User: Which surface of the target, an HK97 gp10 family phage protein from the TACK group, does this nanobody cover?

Target: MSRLTEVLKLVREILGEHEPIIEVIEHSLRDDREYLNIKMTIERKNAVIMIREYVREGNIVAYGYYFRTAGHEEWWDNRPHHREVPTYPDHEHVDGKIEPLKGRSIEEFLRHLGELLEE

Starting nanobody: QVQLVESGGGLVQAGGSLRLSCAASGSTSGIFAMGWYRQAPGKQREVVATSFNGVPPFYADSVKGRFTISRDNDKNTVDLQMNNLKPEDTADYYCRALQYLEDPSFGAYWGQGTQVTVSS

Here is the predicted structure of the unmutated complex.
Amino acid sequence: MSRLTEVLKLVREILGEHEPIIEVIEHSLRDDREYLNIKMTIERKNAVIMIREYVREGNIVAYGYYFRTAGHEEWWDNRPHHREVPTYPDHEHVDGKIEPLKGRSIEEFLRHLGELLEE
Amino acid sequence: QVQLVESGGGLVQAGGSLRLSCAASGSTSGIFAMGWYRQAPGKQREVVATSFNGVPPFYADSVKGRFTISRDNDKNTVDLQMNNLKPEDTADYYCRALQYLEDPSFGAYWGQGTQVTVSS
């Protein structure tokens, strides 16, 4: 089972009630390496979500999870830029600020979005 | 890696119109969103309008029906047509762009800003 398939199952399970429109921007799978870039929109909430992962040997080596609505922008990634945060290299960008990451899995990100979308 | 240059700001009377333009240059491949933010003196920077690839534009409530964002992906430009301007629209207006980076994260860029002043 590809990582793309796993991610799409999680999206359906966690955000399915919001009826996201899903577009696979890019997907490559070769040997034990997988790259995915997924865009999702939730029209009722004017929300845009982007999920990018680089997977090697079954491990998520790098990720970028993006979320934006009218008054909120947030993304989680593990780029080694912000040594000042206690979760380095994992961190989040919230409305232009760098903050320690509360979680780091796609499942945690999606559940976090589910909470934000219930407002 | 991406430079944003705004233009089109100036002084205008209330009820008037202005068109702002922003051009992206440098390593512009992978830009997936461009938009406009503004900051009035003593206030926080706020979103005005954004254009994301493949979705309808977003507008702040305060500008809906008066402002129109348009984007030209071939020229890497984003424009903001501002109609029926009000004194409360007075601010520095900043262009922003979002880009897919080579690793699976995102880049965010700001222009230097262009001043809009709307007189009573």

Model: It covers a face of strands and adjoining loops, mixing aromatic, aliphatic and charged side chains. Nothing here comes from an assay: structures and binding changes are all computed. Numbering is sequential, without antibody conventions, and each candidate is compared with the parent, the best design so far.

User: If CDR3 mutations Leu98 to Phe, Tyr100 to Met and Phe106 to Met were the only differences, would binding stay the same?

Model: No, predicted binding falls sharply. In the parent, Leu98 touches target Tyr66, while the two rings cover target residues including Met50 and Arg52. Flexible methionines may replace flat rings poorly, but the candidate cannot be reliably placed, and no mutation is isolated.

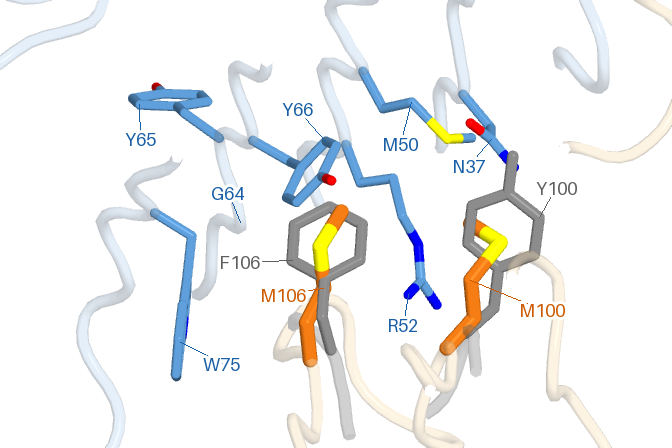
Phe106 to Met and Tyr100 to Met near target Met50, Arg52 and Trp75, with old side chains gray, new ones orange and target residues blue. The close-ups each come from a single predicted structure, whose polar contacts are dashed; the discussion ignores those that don't recur across predictions.

User: Does Phe52 to Tyr in CDR2, with Arg96 to Tyr and Pro104 to Arg in CDR3, bind more tightly?

Model: No, far less tightly by prediction. Tyrosine cannot keep Arg96's salt bridge to target Glu73, and arginine may crowd Pro104's site beside target Ala62. Without a dependable pose, these remain guesses.

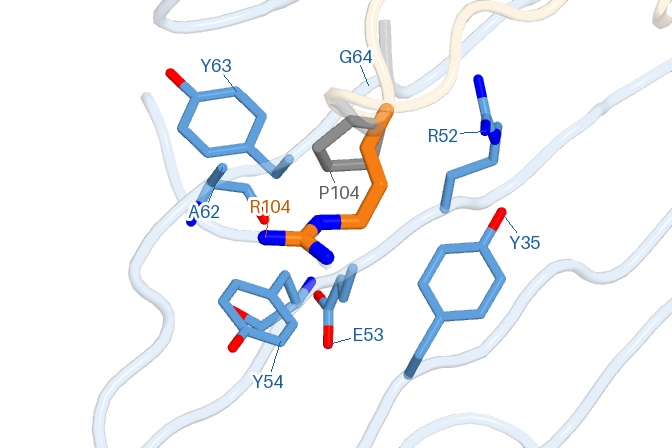
Pro104 to Arg, overlaid on the parent's pose, near target Tyr54, Ala62 and Tyr63.

User: Would Phe52 to Ile, Tyr100 to Leu and CDR3's Ala108 to Glu make binding worse or better?

Model: Much better, as modelled, and this becomes the parent. Ile52 keeps target Val48, Tyr66 and Arg68; Leu100 keeps target Arg52 but leaves Asn37 and Met50; Glu108 still touches target Trp75. Binder Phe32, Phe58 and Leu98 gain target Tyr66, Gly71 and Trp75, respectively. Smaller side chains may let the loops settle closer, though the credit belongs to the set.

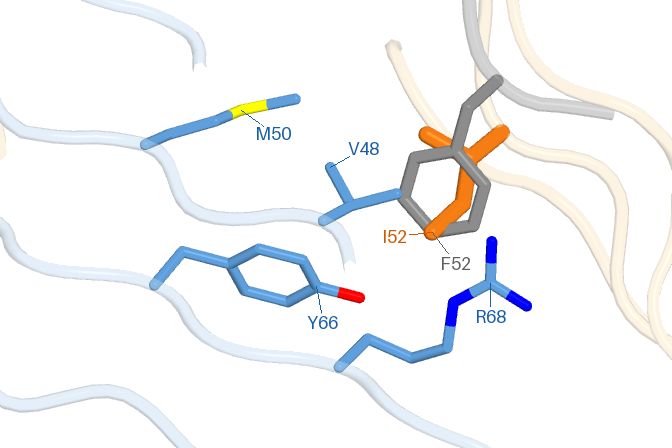
Phe52 to Ile near target Val48, Tyr66 and Arg68.

User: I'm considering ordering Ser105 to Gly, in CDR3. Better or worse?

Model: Much worse; predicted binding drops. Serine rests against target Asp77 and Arg79, and its backbone hydrogen-bonds to target Arg52. Glycine only grazes them, the pose moves, and binder Pro104 loses its own bond to that arginine. Glycine's flexibility probably loosens the loop.

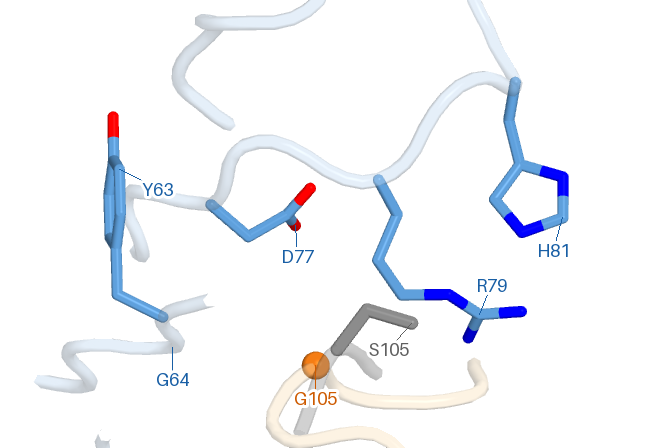
Ser105 to Gly near target Asp77 and Arg79.

User: Is Pro104 to Ala affinity-enhancing, affinity-reducing or neutral?

Model: Affinity-enhancing by prediction, making it the new parent. Alanine keeps the backbone bond to target Arg52 and contacts with Tyr54, Ala62 and Tyr63, but loses packing against Arg52 and a backbone bond to Gly64. These contacts don't explain the gain.

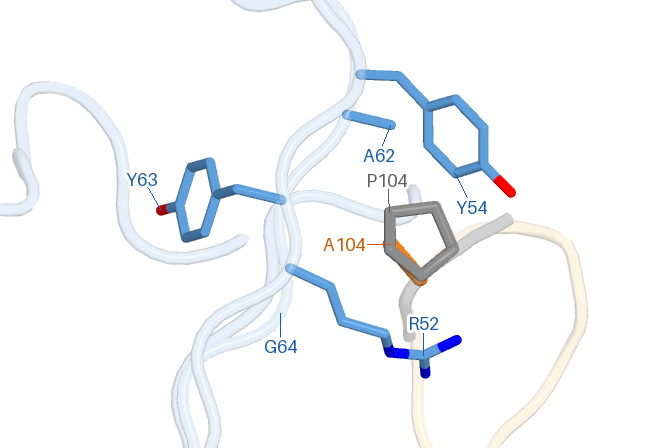
Pro104 to Ala near target Tyr54, Ala62 and Tyr63.

User: With Ile52 back to Phe, does the binder become less sticky?

Model: Yes, less sticky in the prediction. The ring keeps target Tyr66 and Arg68 but loses Val48, and binder Phe58 leaves target Gly71. A compact, branched side chain seems to fit this hydrophobic patch better.

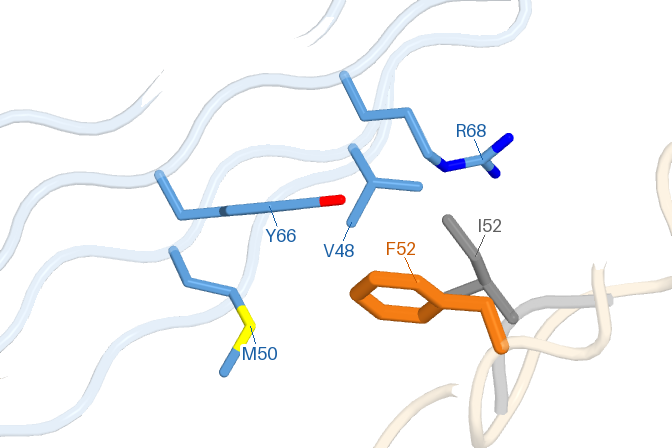
Ile52 to Phe near target Val48, Tyr66 and Arg68.

User: With only Ala104 to Gly, would binding remain the same?

Model: No, it is expected to decrease greatly. Alanine's bond to target Arg52 and packing against Tyr54, Ala62 and Tyr63 fade to glancing contacts, and binder Phe58 loses target Gly71. The methyl group likely both fills space and restrains the backbone.

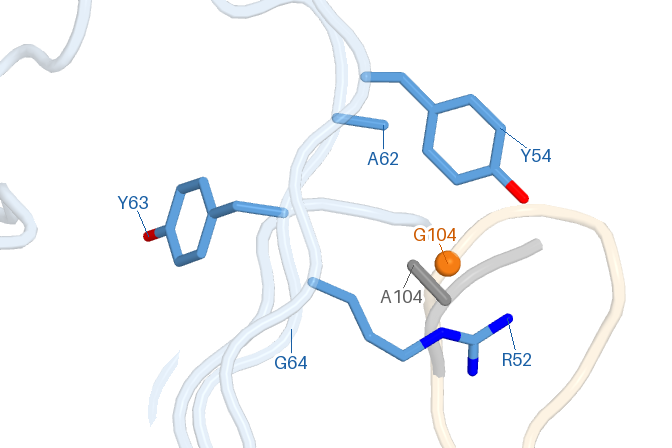
Ala104 to Gly near target Arg52, Tyr54 and Tyr63.

User: Does CDR2's Gly54 to Asn, with Arg96 to Ser and Leu98 to Phe, tighten binding?

Model: No, modelled binding is far weaker, and the pose changes. Gly54 only brushes target Lys39 in the parent; Asn54 and Ser96 make no lasting contact, so the salt bridge to target Glu73 disappears. Phe98 trades target Tyr66 and Trp75 for Tyr35 and Tyr54. Any of these mutations could be responsible.

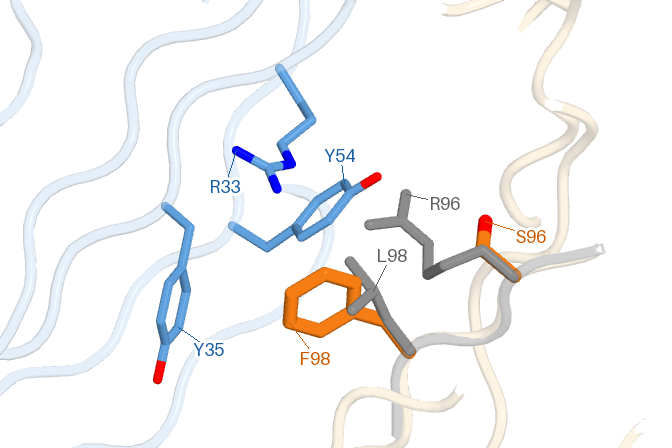
Leu98 to Phe and Arg96 to Ser near target Tyr35 and Tyr54, with the parent overlaid on the new pose.

User: Would Ile52 to Lys, with Leu101 to Glu and Phe106 to Met in CDR3, help or hurt?

Model: Hurt badly, by prediction, with no credible pose. Lysine may bring unwelcome charge beside target Arg68, and methionine removes the ring lying against target Tyr66 and Trp75. Leu101 bonds to target Arg52 through backbone, so glutamate's effect is unclear.

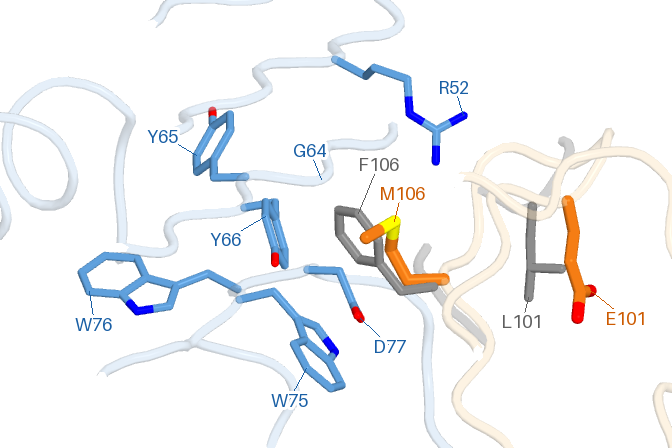
Phe106 to Met and Leu101 to Glu, overlaid on the parent's pose, near target Arg52, Tyr66 and Trp75.

User: If I order Phe106 to Thr, should I expect better or worse binding?

Model: Worse; computed binding drops. Phenylalanine spans target Gly64, Tyr65, Tyr66 and Trp75, whereas threonine reaches only Trp75. Binder Ala104 and Ser105 also lose their backbone bonds to target Arg52, suggesting that the ring anchors the loop.

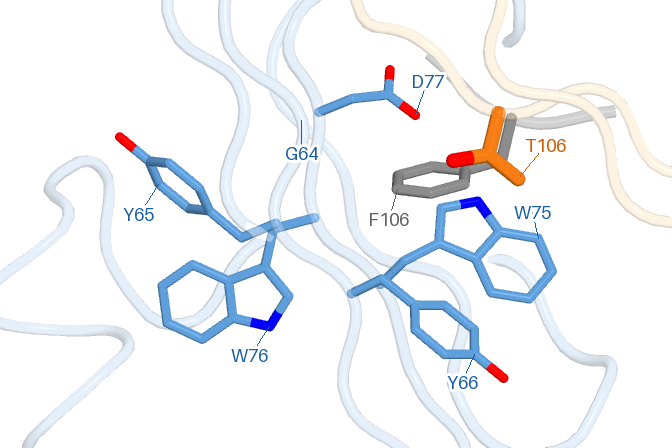
Phe106 to Thr near target Gly64, Tyr66 and Trp75.

User: How would you classify Asn53 to Leu, in CDR2?

Model: Neutral by prediction, so the parent keeps asparagine. Both residues hydrogen-bond to target Lys39 through backbone, which probably makes the side chain matter little.

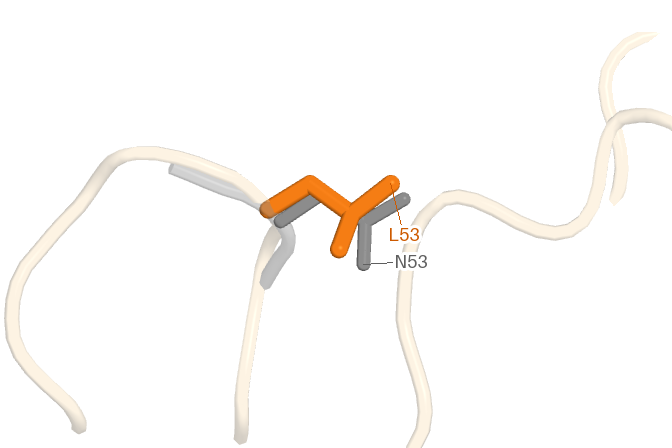
Asn53 to Leu, with no target residue close enough to draw.

User: Does returning Glu108 to Ala make it less sticky?

Model: Yes, predicted binding weakens. Both touch target Trp75. Binder Ala104 and Phe106 gain contact with target Arg52, and Ser105 bonds to target Asp77, but binder Ile52 loses target Tyr66 and Phe58 loses target Gly71. Glutamate may help seat the whole binder, though its own contact doesn't show how.

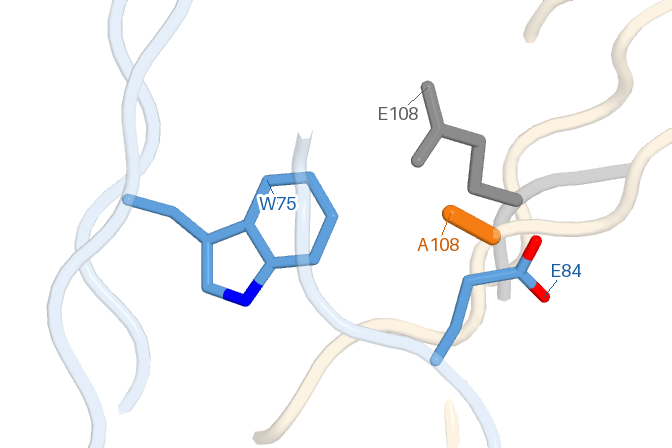
Glu108 to Ala near target Trp75 and Glu84.

User: Would binding be unchanged with Leu98 to Phe, Ser105 to Lys and Phe106 to Trp?

Model: No, the prediction is a steep decrease, without a trustworthy pose. All three add bulk, possibly crowding target Tyr66 and Trp75, and lysine puts positive charge where serine meets target Arg79.

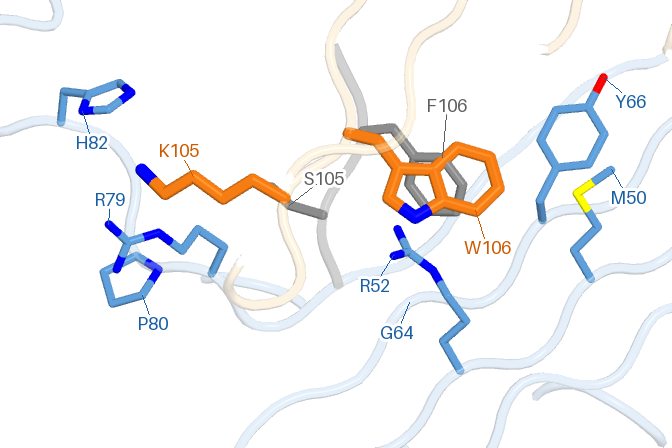
Phe106 to Trp and Ser105 to Lys, overlaid on the parent's pose, near target Arg52, Tyr66 and Arg79.

User: Is binding tighter with Ile52 to Phe, CDR2's Phe58 to Asp and Phe106 to His?

Model: No, far looser as modelled, and the placement is uncertain. Phe52 is already unfavorable alone. Aspartate removes the ring against target Ala70 and Gly71, and histidine is more polar than the ring beside target Trp75, perhaps compounding the loss.

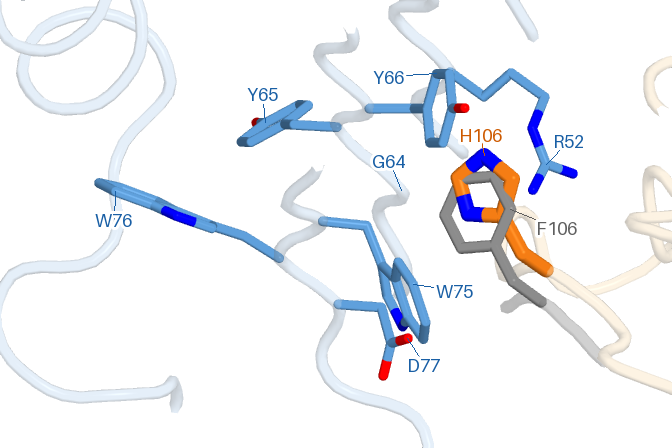
Phe106 to His near target Gly64, Tyr66 and Trp75.

User: Would Phe58 to Leu, Arg96 to Tyr and Leu98 to Phe be worse or better?

Model: Far worse by prediction, with no convincing pose. Leucine offers target Ala70 and Gly71 less surface, tyrosine cannot pair charges with target Glu73, and phenylalanine may crowd target Tyr66. Their effects cannot be separated.

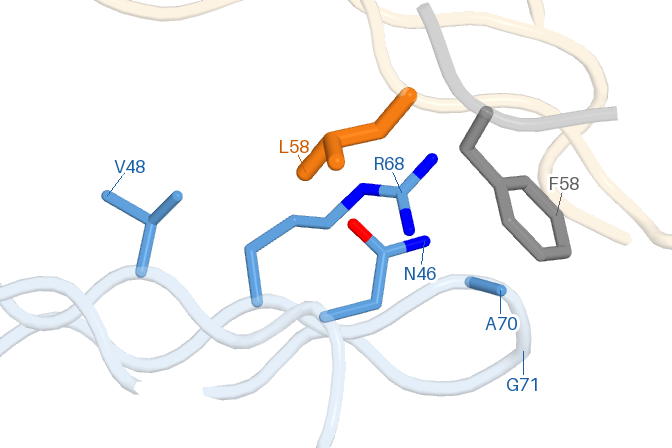
Phe58 to Leu near target Ala70 and Gly71.

User: Should I expect better or worse binding if I order Phe58 to Trp, Arg96 to Ile and Leu100 to Tyr?

Model: Much worse; predicted binding drops and the pose is unresolved. Isoleucine forfeits the salt bridge to target Glu73, while larger rings replace the residues against target Ala70 and Arg52. The starting design accommodates Tyr100, so that mutation alone seems an unlikely explanation.

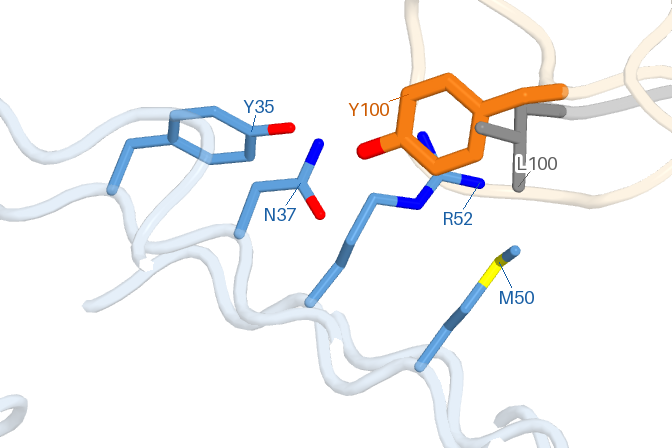
Leu100 to Tyr, overlaid on the parent's pose, near target Asn37, Met50 and Arg52.

User: Which design comes out best, and what does this target want?

Model: The best carries Phe52 to Ile, Tyr100 to Leu, Pro104 to Ala and Ala108 to Glu. Its interface is confidently modelled, and its predicted binding is far better than at the start.

Final nanobody: QVQLVESGGGLVQAGGSLRLSCAASGSTSGIFAMGWYRQAPGKQREVVATSINGVPPFYADSVKGRFTISRDNDKNTVDLQMNNLKPEDTADYYCRALQLLEDASFGEYWGQGTQVTVSS

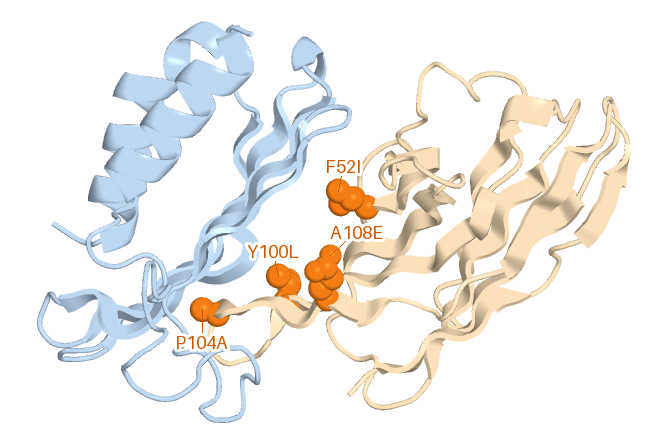
The final complex, with the target pale blue, the binder pale orange and side chains that differ from the start as orange spheres.

The predictions favor a CDR3 whose backbone hydrogen-bonds to target Arg52, with small residues, Ala104 and Ser105, followed by the Phe106 ring against target Tyr66 and Trp75. They prefer branched Ile52 against target Val48 and Glu108 beside target Trp75. Binder position 53 tolerates asparagine or leucine.

Binder Arg96, paired with target Glu73, and hydrophobic Phe58, Leu98 and Leu100 look worth keeping, though each is only changed in combinations. The predictions disfavor glycine at binder positions 104 and 105, phenylalanine at 52, threonine at 106 and alanine at 108.